# Fitting a nanobody to a DUF5615 domain

The surface this nanobody covers is made of a helical stretch, several strands and nearby loops, with nonpolar side chains lying among charged ones. It belongs to a DUF5615 domain-containing protein from Alphaproteobacteria, and the sequence shown may be just one domain of that protein.

Target: MTARLLVDQCVSRTLVEPIFSPLADVLFVWDAARNAVDEDVLALACAEDRILMTEDFDFGRLIFGDRLPAPPGLIHLVLEGMSRREREERLFAHAVGLLARAQDRFVVISKDAIRARRLR

Starting nanobody: QVQLVETGGGLVQAGGSLRLSCAASGSTSRILAMGWFRQAPGKEREFVATIELVDDDTYYADSVKGRFTISRDNGKNMVYLQMHSLKPEDTAIYYCAASARLGLTEPKYFDYWGQGTQVTVSS

All structures and binding outcomes here come from computation on modelled interfaces, not from measurement. Numbering runs sequentially along each chain and follows no antibody scheme.

In the starting model, the nanobody's CDR1 loop lies against the target's helix at G60 and R61. CDR2 reaches target F64, R115 and R117, while CDR3 spreads over F57, F64 and the strands. Each variant carries one edit to the nanobody and is compared with the working design, the best one so far, which at first is the starting sequence.

## 1. L32I

L32 in CDR1 rests against G60 of the target's helix, and this edit swaps it for its isomer, isoleucine. The variant is predicted to bind worse and is set aside. The model cannot place it reliably, so its contacts are unknown. Glycine leaves the helix backbone exposed, and leucine may fit there better than a side chain that branches closer to its own backbone.

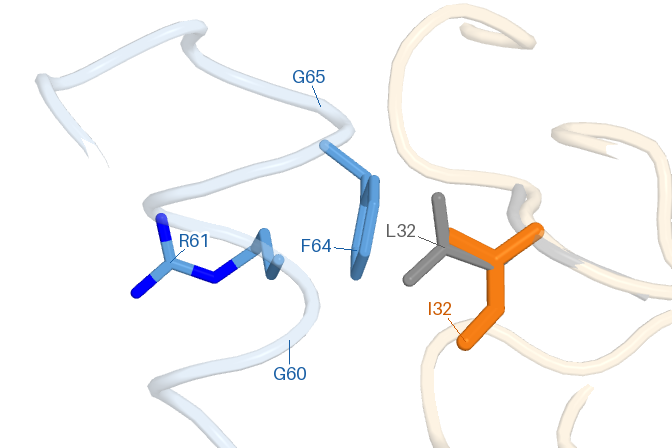
L32I overlaid on the earlier pose near G60, R61, F64 and G65, with the old side chain gray, the new one orange and target residues blue. In every panel, a dashed line is a polar contact in that particular model; the discussion ignores those that don't recur across predictions.

## 2. Y109V

Y109 in CDR3 lies against target V78 and hydrogen-bonds to target E80. Replacing it with valine is expected to hurt, so tyrosine stays. No dependable binding arrangement emerges. Valine is shorter and has no hydroxyl, so it probably gives up both the packing and the hydrogen bond.

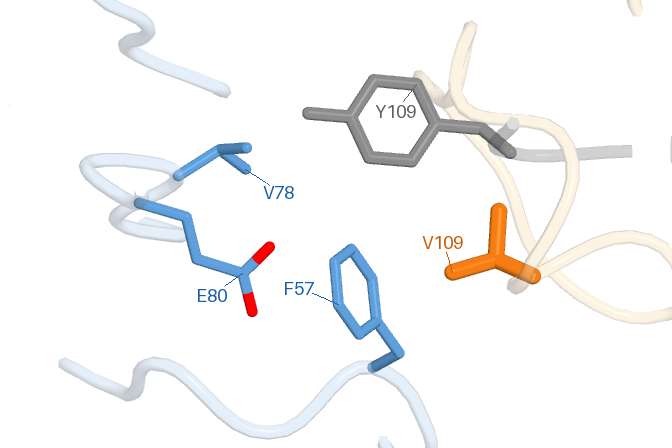
Y109V beside target F57, V78 and E80.

## 3. L104S

Serine replaces L104, a CDR3 residue that sits on the target's strand residues V78 and V108. This variant is predicted to bind worse and is dropped. Its position on the target is uncertain, but a small, polar serine would likely leave the valines poorly covered.

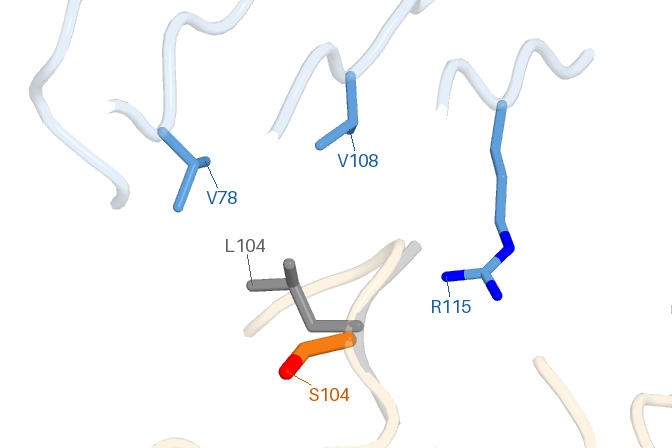
L104S superimposed on the earlier pose, with target V78, V108 and R115.

## 4. L104K

The same leucine, in contact with target V78 and V108, now becomes lysine. The edit is expected to hurt and is not kept. The model settles on no clear placement. Lysine has a long hydrocarbon stem, but its charged tip is probably unwelcome on a nonpolar patch near target R115.

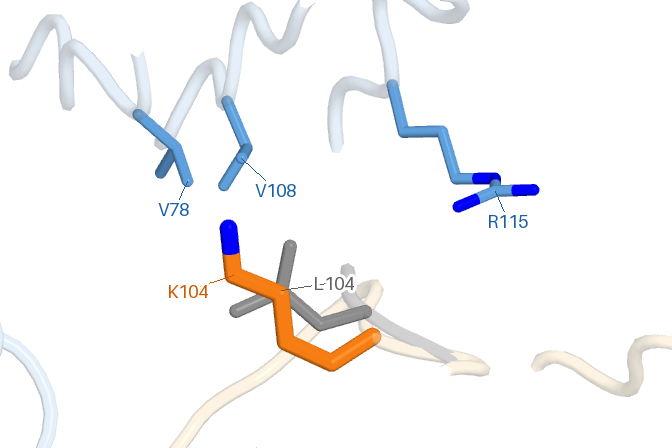
L104K laid over the earlier pose, near target V78, V108 and R115.

## 5. L104I

Isoleucine offers target V78 and V108 the same size and nonpolar character as L104, in a different shape. The variant is predicted to bind worse, and leucine remains. With no trustworthy model of the complex, the cause is a matter of inference: the patch seems to select for shape as well as hydrophobicity.

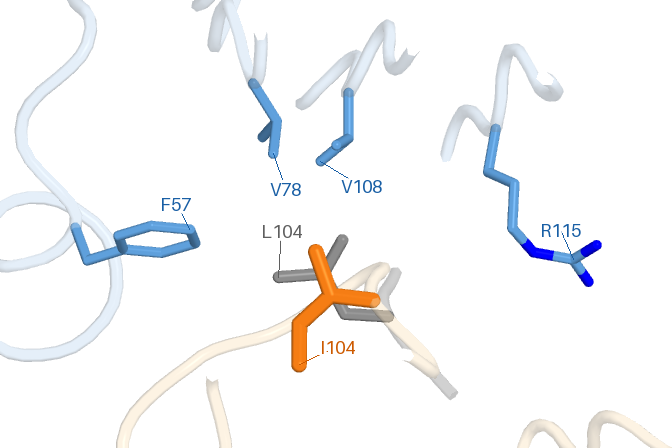
L104I with target F57, V78, V108 and R115.

## 6. L32E

Glutamate takes the place of L32, which touches target G60, next to R61. This edit is expected to hurt and is discarded. The resulting complex is too uncertain to read. Any attraction to the arginine apparently fails to replace leucine's packing, and together with L32I this suggests a need for a closely fitting nonpolar group.

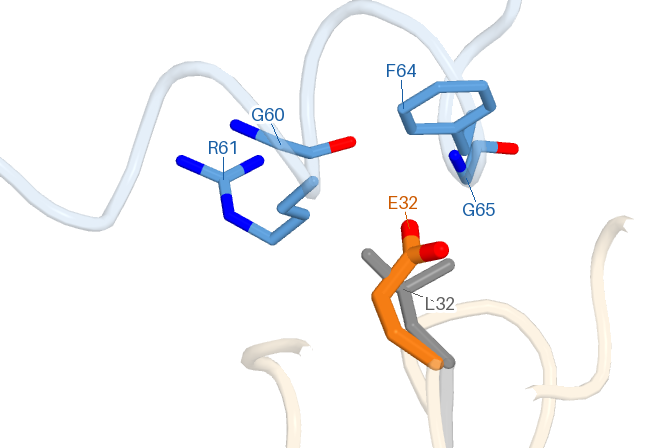
L32E overlaid on the earlier pose, beside target G60, R61, F64 and G65.

## 7. E52A

E52 in CDR2 forms a salt bridge with target R117, and the edit trims it to alanine. The variant is predicted to bind worse, so E52 is retained. No reliable contacts can be assigned, though the likely cost is that the arginine loses its charge partner.

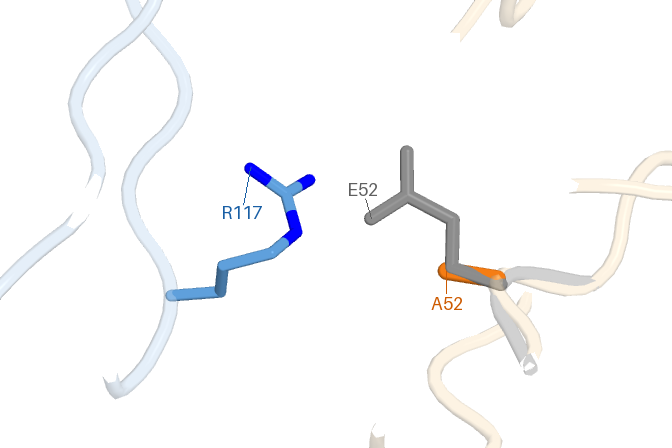
E52A superimposed on the earlier pose, next to target R117.

## 8. L104Y

Here tyrosine replaces the leucine that covers target V78 and V108. The edit is expected to hurt, leaving the starting sequence as the working design. The model finds no convincing fit, perhaps because the ring is too bulky. Smaller, charged, differently branched and aromatic side chains all fall short here, which points to a site suited to leucine's particular shape.

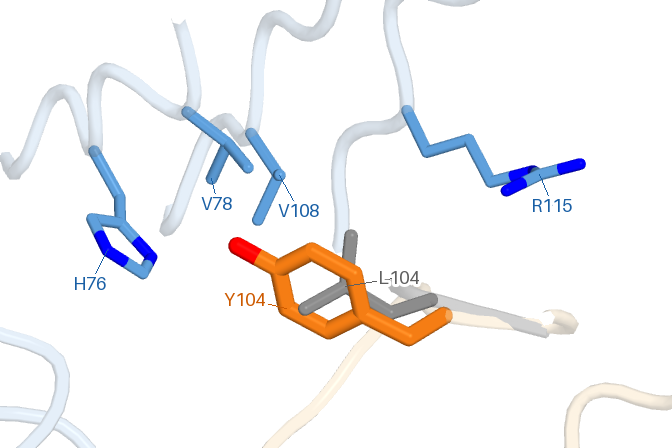
L104Y laid over the earlier pose, among target H76, V78, V108 and R115.

## 9. R30Y

R30 in CDR1 presses against target R61, bringing like charges close together. With tyrosine in its place, the nanobody is predicted to bind far better, and R30Y enters the working design.

Y30 keeps the contact with R61, extends along the target's helix to G65 and D66, and hydrogen-bonds to D66. Relief of charge repulsion and the added contacts probably both contribute. CDR3 also gains contacts: L104 and Y109 now touch target F57, and the nanobody's K108 forms a salt bridge with target E80. This suggests that the whole interface seats more closely.

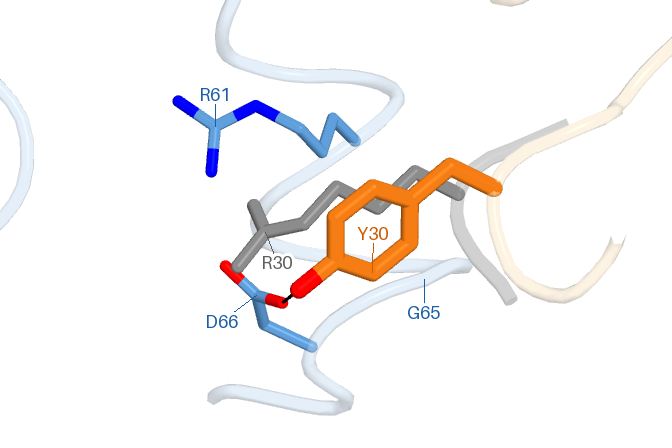
R30Y beside target R61, G65 and D66.

## 10. D55M

D55 in CDR2 only grazes target R117 and R118, and this variant makes it methionine. It is predicted to bind far worse than the R30Y design and is set aside. No credible placement is found. Such faint contacts do not explain so large a loss, although a negative charge near the arginines may help even without tight packing.

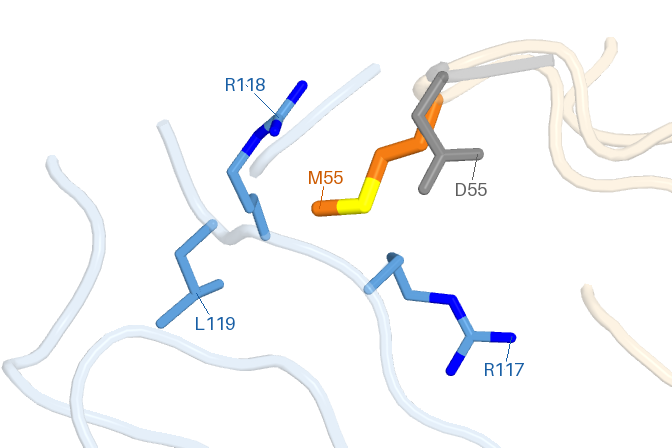
D55M overlaid on the earlier pose, near target R117, R118 and L119.

## 11. R101H

R101 in CDR3 leans on target F57, and the edit substitutes histidine. The change is expected to help, so it joins R30Y in the working design. H101 touches the same phenylalanine, and the contacts alone do not explain the gain. A compact ring may sit more comfortably on F57, or shedding a positive charge may suit this arginine-rich surface.

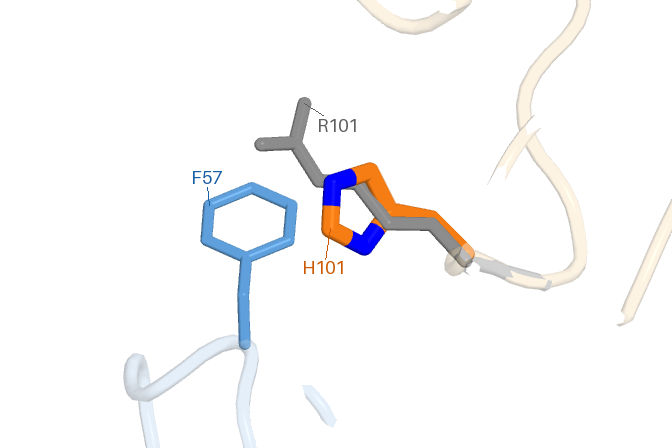
R101H next to target F57.

## 12. T105W

Tryptophan replaces T105, a CDR3 residue that just brushes target R115. The variant is predicted to bind far worse, and threonine stays. The model yields no well-defined complex, and the light original contact says little about why. The large ring might crowd the interface or disturb the loop that carries G103 and L104.

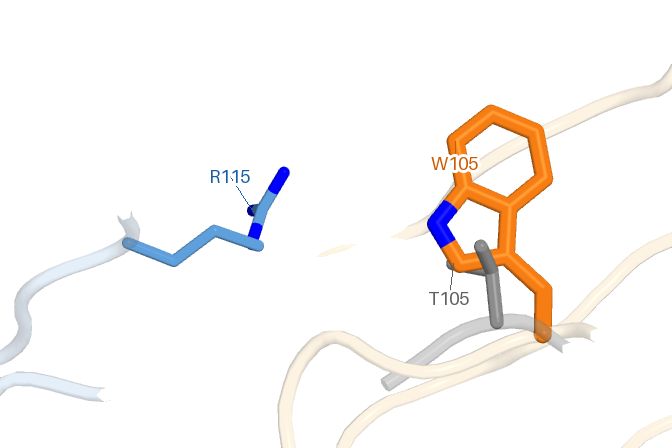
T105W beside target R115.

## 13. S29K

S29 in CDR1 makes only glancing contact with target G65, and here it becomes lysine. The nanobody is predicted to bind better, and S29K is carried forward with R30Y and R101H.

K29 forms a salt bridge with target D66, the likely source of the gain: lysine has both the reach and the charge that serine lacks. In CDR2, V54 also gains packing against target R117 and R118 and a backbone hydrogen bond to R118. The contrast with R30 suggests that positive charge is useful when it meets D66 but costly beside R61.

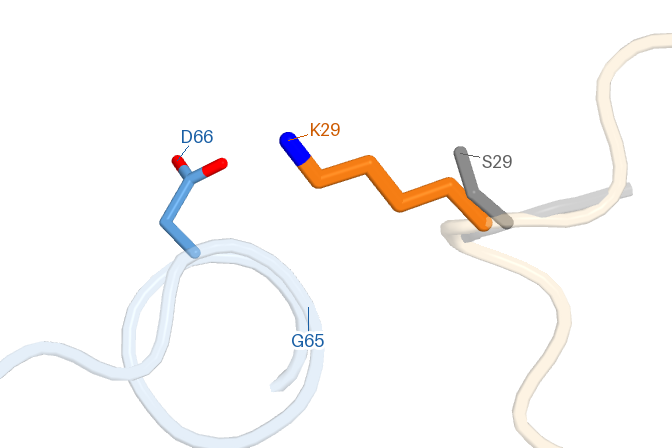
S29K with target G65 and D66.

## 14. E52L

Leucine replaces E52, the salt-bridge partner of target R117. This edit is expected to hurt greatly and is not adopted. The variant's placement is unresolved. Leucine keeps much of the bulk that alanine lacked, yet both are unfavorable, so the negative charge is probably what matters.

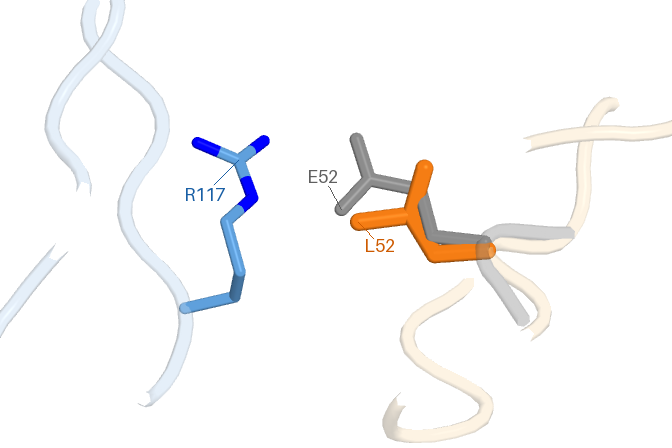
E52L superimposed on the earlier pose, next to target R117.

## 15. G103H

G103 in CDR3 makes a backbone hydrogen bond to target R115, and the edit gives it a histidine side chain. The variant is predicted to bind far worse, so glycine is kept. No secure arrangement is obtained. Glycine probably lets the loop approach the strand closely or adopt a backbone shape that histidine tolerates poorly.

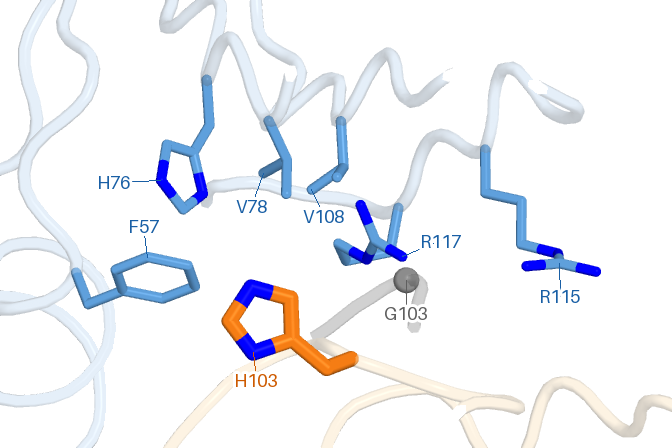
G103H laid over the earlier pose, among target F57, H76, V78, V108, R115 and R117.

## What the target asks of a binder

The best design overall combines S29K, R30Y and R101H. It is predicted to bind far better than the starting nanobody, and its interface is modelled with confidence.

Final nanobody: QVQLVETGGGLVQAGGSLRLSCAASGSTKYILAMGWFRQAPGKEREFVATIELVDDDTYYADSVKGRFTISRDNGKNMVYLQMHSLKPEDTAIYYCAASAHLGLTEPKYFDYWGQGTQVTVSS

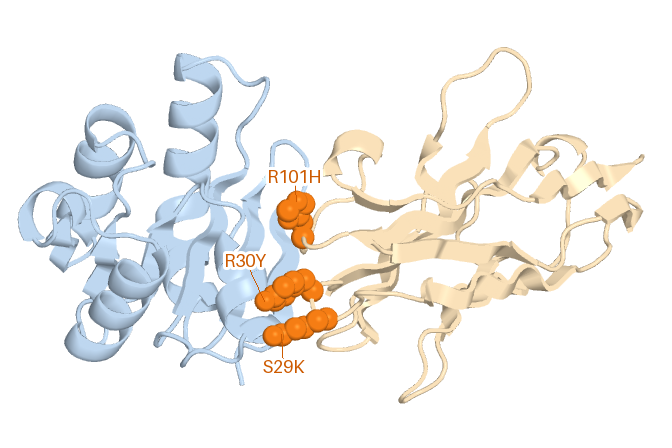
The whole final complex, with the target pale blue, the nanobody pale orange and side chains that differ from the start as orange spheres.

Along the target's helix, the predictions favor lysine at nanobody position 29 to pair with D66, and tyrosine at 30 to cover R61 and G65 while hydrogen-bonding to D66. Leucine is preferred at 32, against target G60 and F64.

Near the target's R117 and R118, they favor acidic side chains. In the final model, the nanobody's E52 pairs with R117 and D55 pairs with R118, while V54 packs against both.

Across the nonpolar patch, they favor histidine over arginine at nanobody position 101, on target F57, and leucine at 104, on F57, V78 and V108. Glycine suits 103, where the backbone bonds to target R115, and tyrosine suits 109, where it combines packing with a hydrogen bond to target E80. The nanobody's L102, Y59 and K108 also make contacts, but no variant tests them.

The predictions argue against an arginine facing target R61, the loss of either CDR2 charge at 52 or 55, and added bulk at 103 or 105. They also discourage reshaping the leucines at 32 and 104, where even isoleucine is expected to weaken binding.